# Mutating a minibinder against a HEAT repeat protein

The target was a HEAT repeat domain-containing protein from unclassified Deltaproteobacteria.

Target sequence, possibly a single domain: MGQAEVQAFETSLIRDEERAVELAQRLTPEELFPLLTKYAKPVHPFGTRERVLGCLSQSEDERAVELLVTFLTPLATNDELRAQAAAVLADRNCGPVADELFDIIGRDVHRLLQLAPTLIGLSRAGGSRCRATLEGLRADLATLNAMTDAALEELEVIA

Starting binder sequence: SRRDRFGLRIFKLQKARLQRKAKKHFAAVEASGGKALEDEAVRKESKMYPIRFRILDLGIDKLQ

In silico complex, binder last:
């Protein structure tokens, strides 16, 4: 691809343009990965790093896995980006990240269990908004349970 | 919310990639006349796609 396409892609990463994933698909890996590596660094804004993550999610190149692993470092990446990077890696052959996935699950379960005082507070406060909030939480937990059941089903397929 | 929008985008991108891979996989199985299913790895991959779509669709539906 020409230099103009490479520059358009770089601009799309910087300027909050929705085209980044589309433009990335027009570049060769040799054109693409130097820019993804450059803009994955934590000095760059969340939006730029999220767009890099989106581009990585569509690449089948092995360099994508290596770069995604750099998003898992707690010091360098906030919880939201780290969880999304882990999710993208989990869709692949991701043996090297298994410990990170266990850590994410443990941390998030711990946070959920810490909701107990909030649930008590909502029940004491009462009213239609509190009821709706609790019913929404119950529905979200049921959805998570369905996802967990599906994951367990896939484990049986693999075994 | 902003968190929901970002997560929704990633889930949709993961689904799009998975759809392309599934289409290629099942087209190859069909082209083989089903003989590809004699390979256990191919059978496992065939079963994997609907399970993963179910997880992603649950997530997408929740975040919309």
């Amino acid at each position: 691809m020409g230099q103009a396409e490479v520059q358009a892609f770089e601009t799309s990463l910087i300027r909050d343009e929705e085209r980044a994933v589309e433009l990335a698909q027009r570049l060769t890996p040799e054109e693409l990965f130097p820019l993804l590596t450059k803009y994955a660094k934590p000095v760059h804004p969340f939006g730029t790093r999220e767009r890099v993550l989106g581009c990585l999610s569509q690449s089948e190149d092995e360099r994508a896995v290596e770069l995604l692993v750099t998003f898992l470092t707690p010091l360098a990446t906030n919880d939201e980006l780290r969880a999304q990077a882990a999710a993208v890696l989990a869709d692949r052959n991701c043996g090297p990240v298994a410990d990170e996935l266990f850590d994410i699950i443990g941390r998030d379960v711990h946070r959920l269990l810490q909701l107990a005082p909030t649930l008590i507070g909502l029940s004491r406060a009462g009213g239609s908004r509190c009821r709706a909030t609790l019913e929404g939480l119950r529905a979200d937990l049921a959805t998570l349970n369905a996802m967990t059941d599906a994951a367990l089903e896939e484990l049986e397929v693999i075994a | 919310s902003r968190r929901d929008r970002f997560g929704l985008r990633i889930f949709k991108l993961q689904k799009a990639r998975l759809q392309r891979k599934a289409k290629k996989h099942f087209a190859a199985v069909e082209a083989s006349g089903g003989k590809a299913l004699e390979d256990e790895a191919v059978r496992k991959e065939s079963k994997m796609y609907p399970i993963r779509f179910r997880i992603l669709d649950l997530g997408i539906d929740k975040l919309q």

Nothing was measured in a lab: every structure was computed, and each mutation's effect was judged from how the predicted interface was rated.

## Candidate 1: L58->M

L58->M left the ranking about where it was. In the binder's second helix, L58 had rested against the target's T143, A146 and M147. Methionine kept A146 and M147 but let go of T143. Both side chains are hydrophobic and similar in size, which may explain why this mostly nonpolar patch accepted either. The starting design remained the current lead.

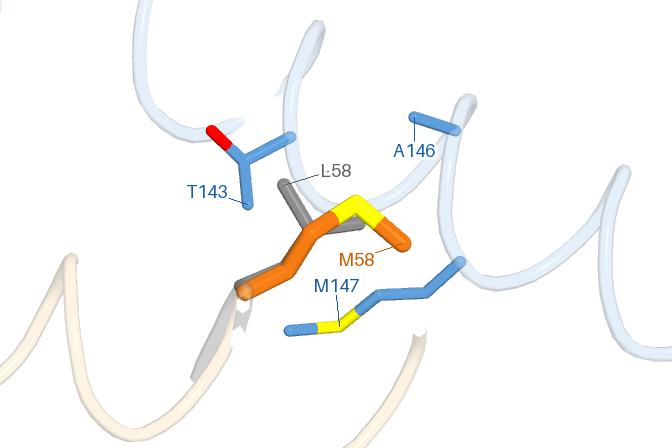
L58->M beside target residues T143, A146 and M147, with the old side chain in gray, the new one in orange and the target's residues in blue. The close-ups each come from a single predicted structure, whose polar contacts are dashed; only those that persist from model to model count as bonds in the text.

## Candidate 2: R17->K + R54->M + L58->I

With R17->K + R54->M + L58->I, predicted affinity decreased sharply. The binder could no longer be placed reliably, leaving only the old contacts to go on. R17, in the first helix, had formed salt bridges with the target's E60 and D91, and R54, in the second, had paired with the target's E153. Lysine keeps the charge but has less reach and fewer hydrogen bond donors, methionine cannot form a salt bridge, and isoleucine changes the shape at position 58. Any of these could have contributed.

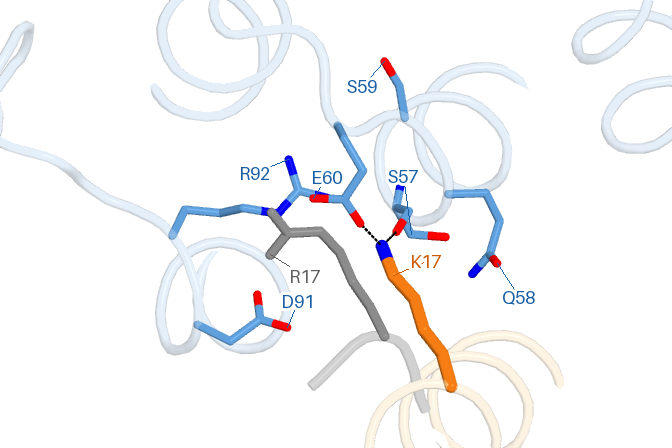
R17->K with target residues S57, Q58, E60, D91 and R92.

## Candidate 3: G7->Y + R17->F

G7->Y + R17->F underperformed the current lead in silico. In the binder's first helix, G7 had only grazed the target's Q84, and tyrosine merely brushed E80. F17 still lay against the target's Q58, E60 and R92, but the salt bridges to E60 and D91 were gone. The binder's K24 picked up E60, while its R52 and I55 lost some packing. Removing a positive charge between two acidic residues is a plausible cause, though the tyrosine's effect could not be separated out.

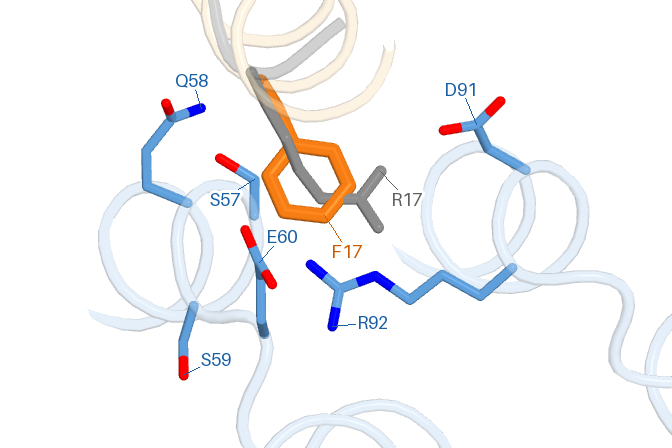
R17->F with target residues Q58, E60, D91 and R92.

## Candidate 4: L13->V

The single mutation L13->V ranked lower, and the model gave no dependable binding position. From the first helix, L13 had packed against the target's V21, G54 and Q58, with a backbone hydrogen bond to Q58. Valine is also hydrophobic, but it is shorter and branches right beside the backbone. It may have suited the helix less well or failed to reach this stretch of the target.

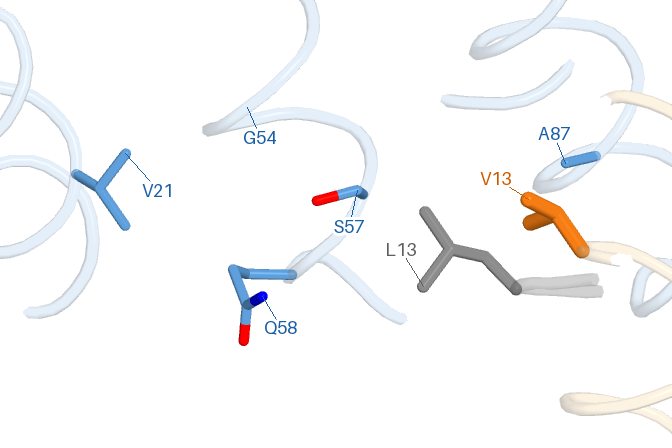
L13->V with target residues V21, G54, S57 and Q58.

## Candidate 5: R2->Q + I10->A + L13->Q

Predicted affinity decreased with R2->Q + I10->A + L13->Q, all in the first helix. The binder's R2 had hardly reached the target's F46, but I10 had sat against L53 and Q84, and L13 against V21, G54 and Q58. Shrinking one hydrophobic side chain and making another polar may have removed too much packing at once. The modelled placement was too uncertain to check this.

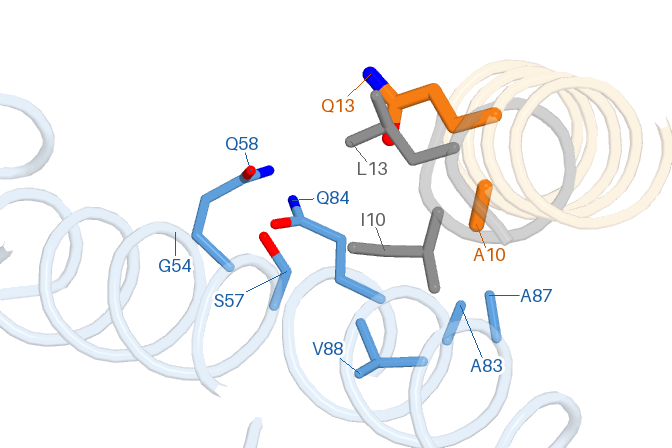
I10->A and L13->Q with target residues G54, S57, Q58, Q84, A87 and V88.

## Candidate 6: K62->F

K62->F underperformed in silico and left the binder's position unresolved. Near the end of the second helix, K62 had lain against the target's D140 and T143 and formed a salt bridge with D140. Phenylalanine offers an aspartate neither a charge nor a hydrogen bond donor. Since this was the only mutation, the result suggests that the site favors a positive side chain.

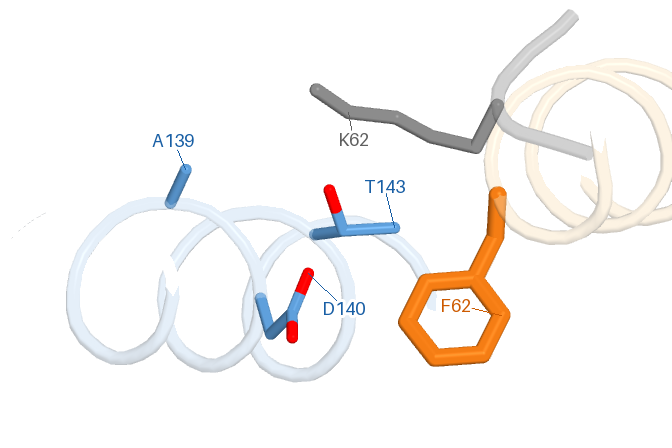
K62->F with target residues A139, D140 and T143.

## Candidate 7: G7->Y + L13->N + K62->R

G7->Y + L13->N + K62->R outperformed the starting design in silico. This time the binder's Y7 settled against the target's Q84 and A87, covering surface that glycine had left almost untouched. N13 traded leucine's contacts for a hydrogen bond to the target's S57, so position 13 did not have to be hydrophobic. R62 kept the D140 salt bridge and T143 packing, and added a hydrogen bond to the target's backbone at G136, as arginine's long reach and extra donors allow.

Elsewhere, the binder's R2, F6 and R9 gained packing against the target's E50, L53 and V21, respectively, while its R3 and I10 lost some. No single mutation could claim the gain, and all three were carried forward as the current lead.

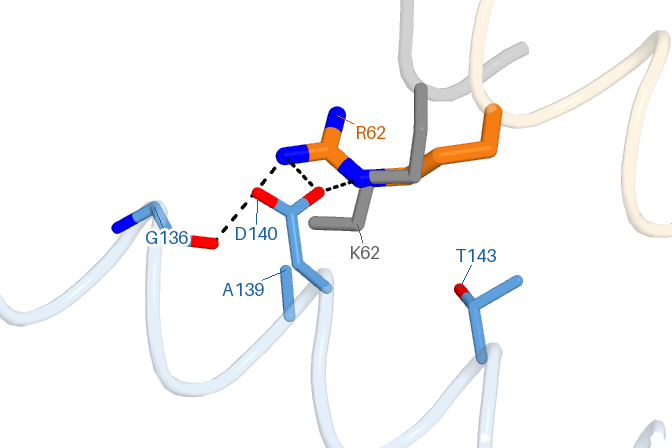
K62->R with target residues G136, A139, D140 and T143.

## Candidate 8: R20->W + I51->W + R52->Y

R20->W + I51->W + R52->Y ranked far lower than the current lead, with no trustworthy placement on the target. In the lead, the binder's R20 formed a salt bridge with the target's E60, and R52 formed one with E154. I51, in the second helix, fitted against the target's A150, E153 and E154. The aromatic replacements removed two positive charges and added considerable bulk, so lost pairing, crowding or both could have been responsible.

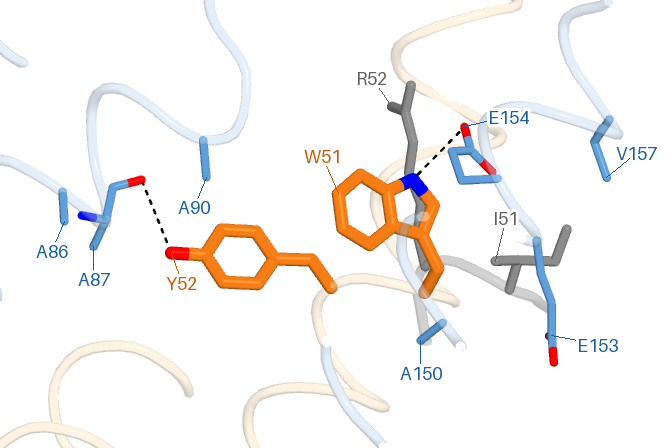
I51->W and R52->Y with target residues A90, A150, E153, E154 and V157.

## Candidate 9: R3->K + Q14->K + L58->T

Predicted affinity decreased for R3->K + Q14->K + L58->T. Locally, the binder's K14 looked well placed: it kept glutamine's hydrogen bond to the target's A87 backbone, added one to V88, and formed a salt bridge with D91. However, K3 only packed against the target's E80, where arginine had made a salt bridge, and the smaller T58 held M147 but lost A146.

The binder's R17 and R62 also lost their hydrogen bonds to the target's backbone, and R62 left T143. These scattered losses may have outweighed anything gained at position 14.

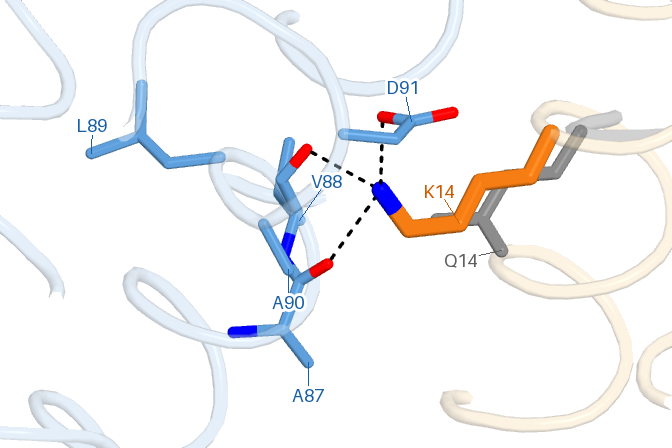
Q14->K with target residues A87, V88 and D91.

## Candidate 10: R17->S + L58->N

The pair R17->S + L58->N underperformed by a wide margin in silico, and no reliable binding position emerged. In the current lead, R17 bridged the target's E60 and D91 and hydrogen bonded to the S57 backbone, despite the like charge of the target's R92 nearby. Serine is uncharged and too short to do that job. Asparagine, meanwhile, put a polar group where L58 had met the target's hydrophobic A146 and M147. Both helices may have lost an anchor.

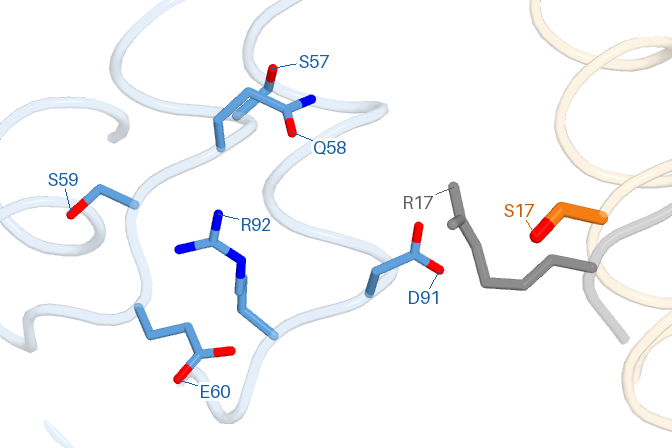
R17->S with target residues S57, E60, D91 and R92.

## Candidate 11: R2->F

On its own, R2->F ranked lower. In the current lead, the binder's R2 packed against the target's F46 and E50 and formed salt bridges with E50 and E80. Phenylalanine retained only the E50 packing and did not engage its aromatic neighbor F46. A new hydrogen bond from the binder's Y7 to the target's E80 and some added packing did not compensate, and the binder's R62 lost G136 and T143. Charge appeared to matter more here than hydrophobic surface.

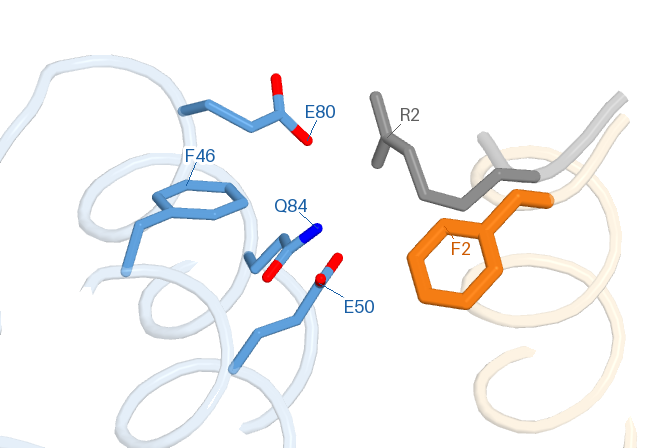
R2->F with target residues F46, E50, E80 and Q84.

## Candidate 12: I10->V + D57->N

Predicted affinity increased with I10->V + D57->N. The binder's V10 packed against the target's V88 just as isoleucine had, and position 57, in the second helix, made no lasting target contact before or after. The binder's F6 gained packing with V88, while R17 lost its packing with E60.

These contacts did not clearly explain the gain. A smaller residue 10 might have made room for F6, or removing a negative charge might have helped near an acidic target. Both mutations joined the current lead.

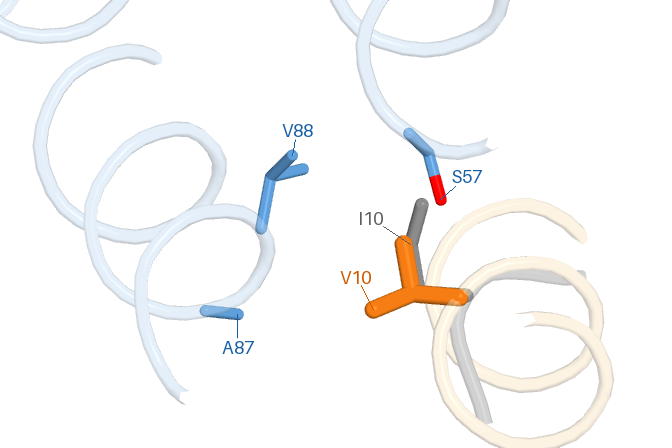
I10->V with target residues S57, A87 and V88.

## Candidate 13: R5->H + K47->E + M48->I

R5->H + K47->E + M48->I underperformed the current lead in silico. The binder's R5 had only skimmed the target's E18, and histidine made no consistent contact. In the second helix, E47 touched the target's V157 as lysine had, while I48 packed against E154, V157 and I158, where methionine had scarcely reached E154.

The binder shifted, however. Its F6 left the target's E50 and L53 for E80, and its R2 lost packing with E50. The charge reversal near an acidic target helix may have contributed, but it was not tested alone.

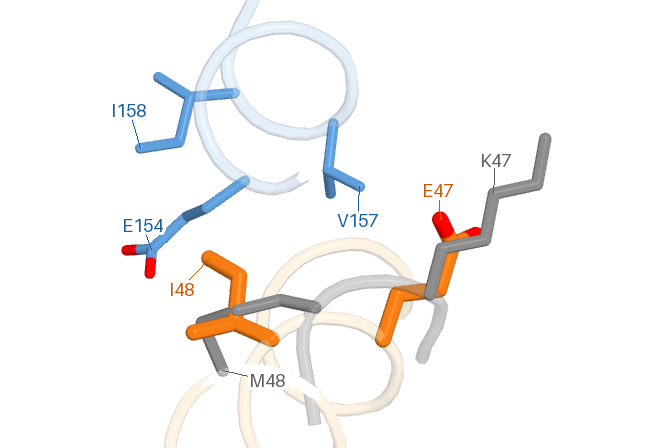
M48->I and K47->E with target residues E154, V157 and I158.

## Candidate 14: R9->N + R20->K

Predicted affinity was essentially unchanged by R9->N + R20->K, both in the first helix. N9 gave up arginine's packing against the target's V21 and just brushed S57, while K20 preserved the salt bridge to the target's E60. The binder's R17 lost its E60 salt bridge and D91 packing, but R17, V10 and N13 each gained packing with the target. The changes may have balanced out, and the current lead stayed in place.

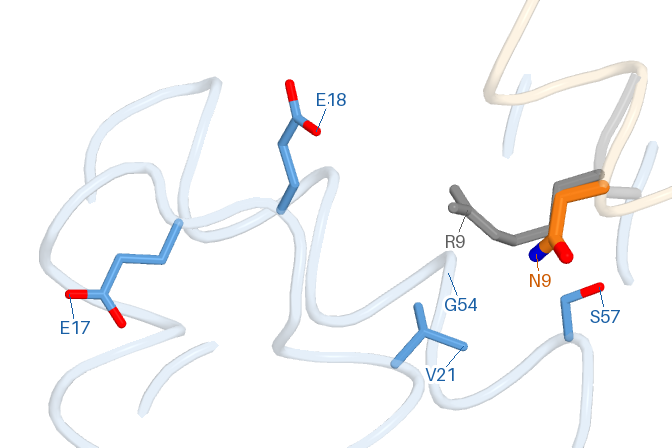
R9->N with target residues E17, E18, V21, G54 and S57.

## Candidate 15: M48->Q

M48->Q ranked higher and became the current lead. Where methionine had made only glancing contact with the target's E154, glutamine both packed against it and formed a hydrogen bond. The two side chains are similar in length, but glutamine's amide can donate to a carboxylate, which probably made it the better partner. The binder's R17 also regained packing with the target's E60. Here the improvement could be assigned to a single mutation.

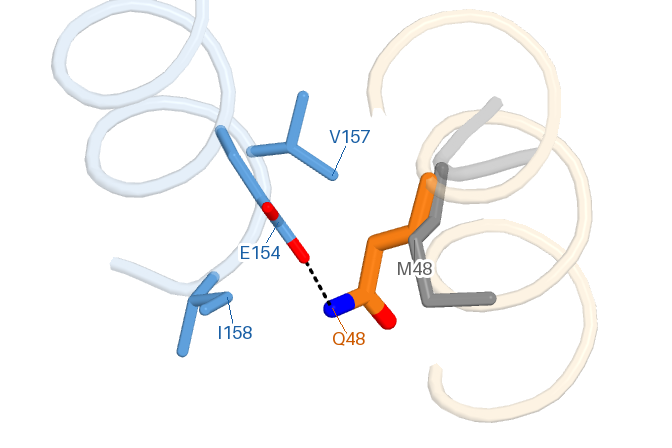
M48->Q with target residues E154, V157 and I158.

## Candidate 16: F6->I + K44->F + G59->A

F6->I + K44->F + G59->A brought a steep decrease in predicted affinity. The binder's F6 had spanned the target's E50, L53, Q84 and V88, whereas isoleucine touched only E80. F44 kept lysine's packing against the target's V157 and I158, but could not supply its hydrogen bonds to the backbone of I158 and A159. The binder's G59 had faintly touched the target's M147, and alanine held no contact.

The binder also moved: R3 and Y7 met the target's D79, while R2 lost F46 and E50. Losing the broad ring at position 6 may have unseated the first helix, though the other mutations could share the blame.

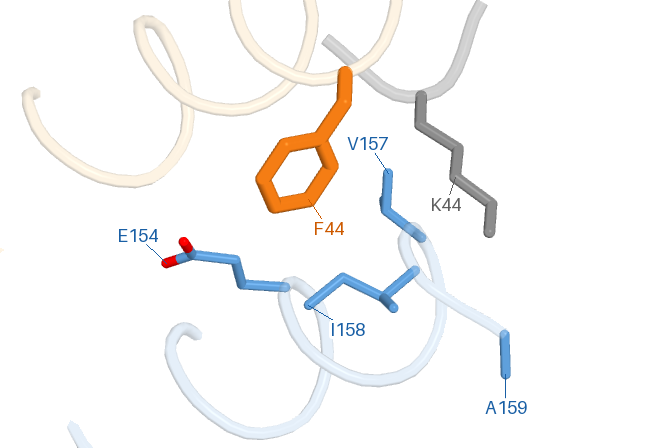
K44->F with target residues E154, V157, I158 and A159.

## The final design

The best design overall was candidate 15, carrying G7->Y + I10->V + L13->N + M48->Q + D57->N + K62->R. It ranked far higher than the starting design, and its interface was predicted with confidence.

Final binder sequence: SRRDRFYLRVFKNQKARLQRKAKKHFAAVEASGGKALEDEAVRKESKQYPIRFRILNLGIDRLQ

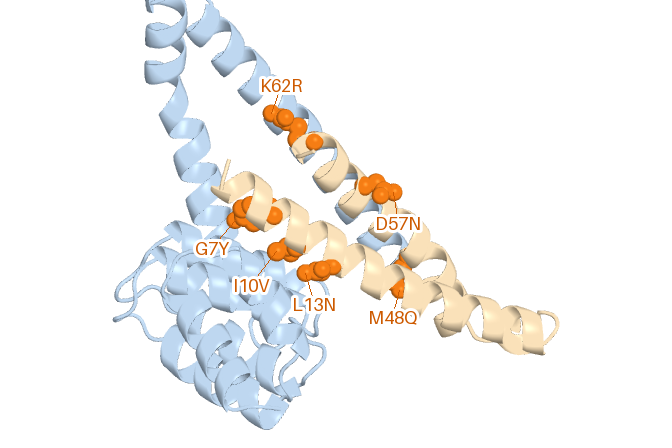
The final complex, with the target in pale blue, the binder in pale orange and the side chains that differ from the start as orange spheres.

## What this target wants from a binder

The predictions favor positive side chains facing the target's acidic residues. Single mutations supported this at binder position 2, opposite E50 and E80, and at position 62, opposite D140. The binder's R17 paired with E60 and D91, and every candidate replacing it ranked lower, though always with other mutations present. Its R3, R20, R52 and R54 added salt bridges to E80, E60, E154 and E153, and a candidate with lysine at position 20 held its rank.

Between those charges, the models favor close hydrophobic packing. In the binder's first helix, F6, Y7 and V10 covered the target's surface around L53, Q84, A87 and V88. In the second, I51 and I55 met A150, while leucine or methionine at position 58 met A146 and M147.

Hydrogen bond donors completed the predicted interface. The clearest case was the binder's Q48 opposite the target's E154, joined by N13 at S57 and by Q14 and K44 at the target's backbone.

The predictions argue against swapping paired positive residues for aromatics and against valine at position 13. With less certainty, since the mutations came in groups, they also disfavor a smaller side chain at 6, a bulky one at 51, an acidic one at 47 and a short polar one at 58. Added local contacts did not rescue the candidates in which the binder shifted, so new side chains are expected to help most when they leave the existing anchors in place.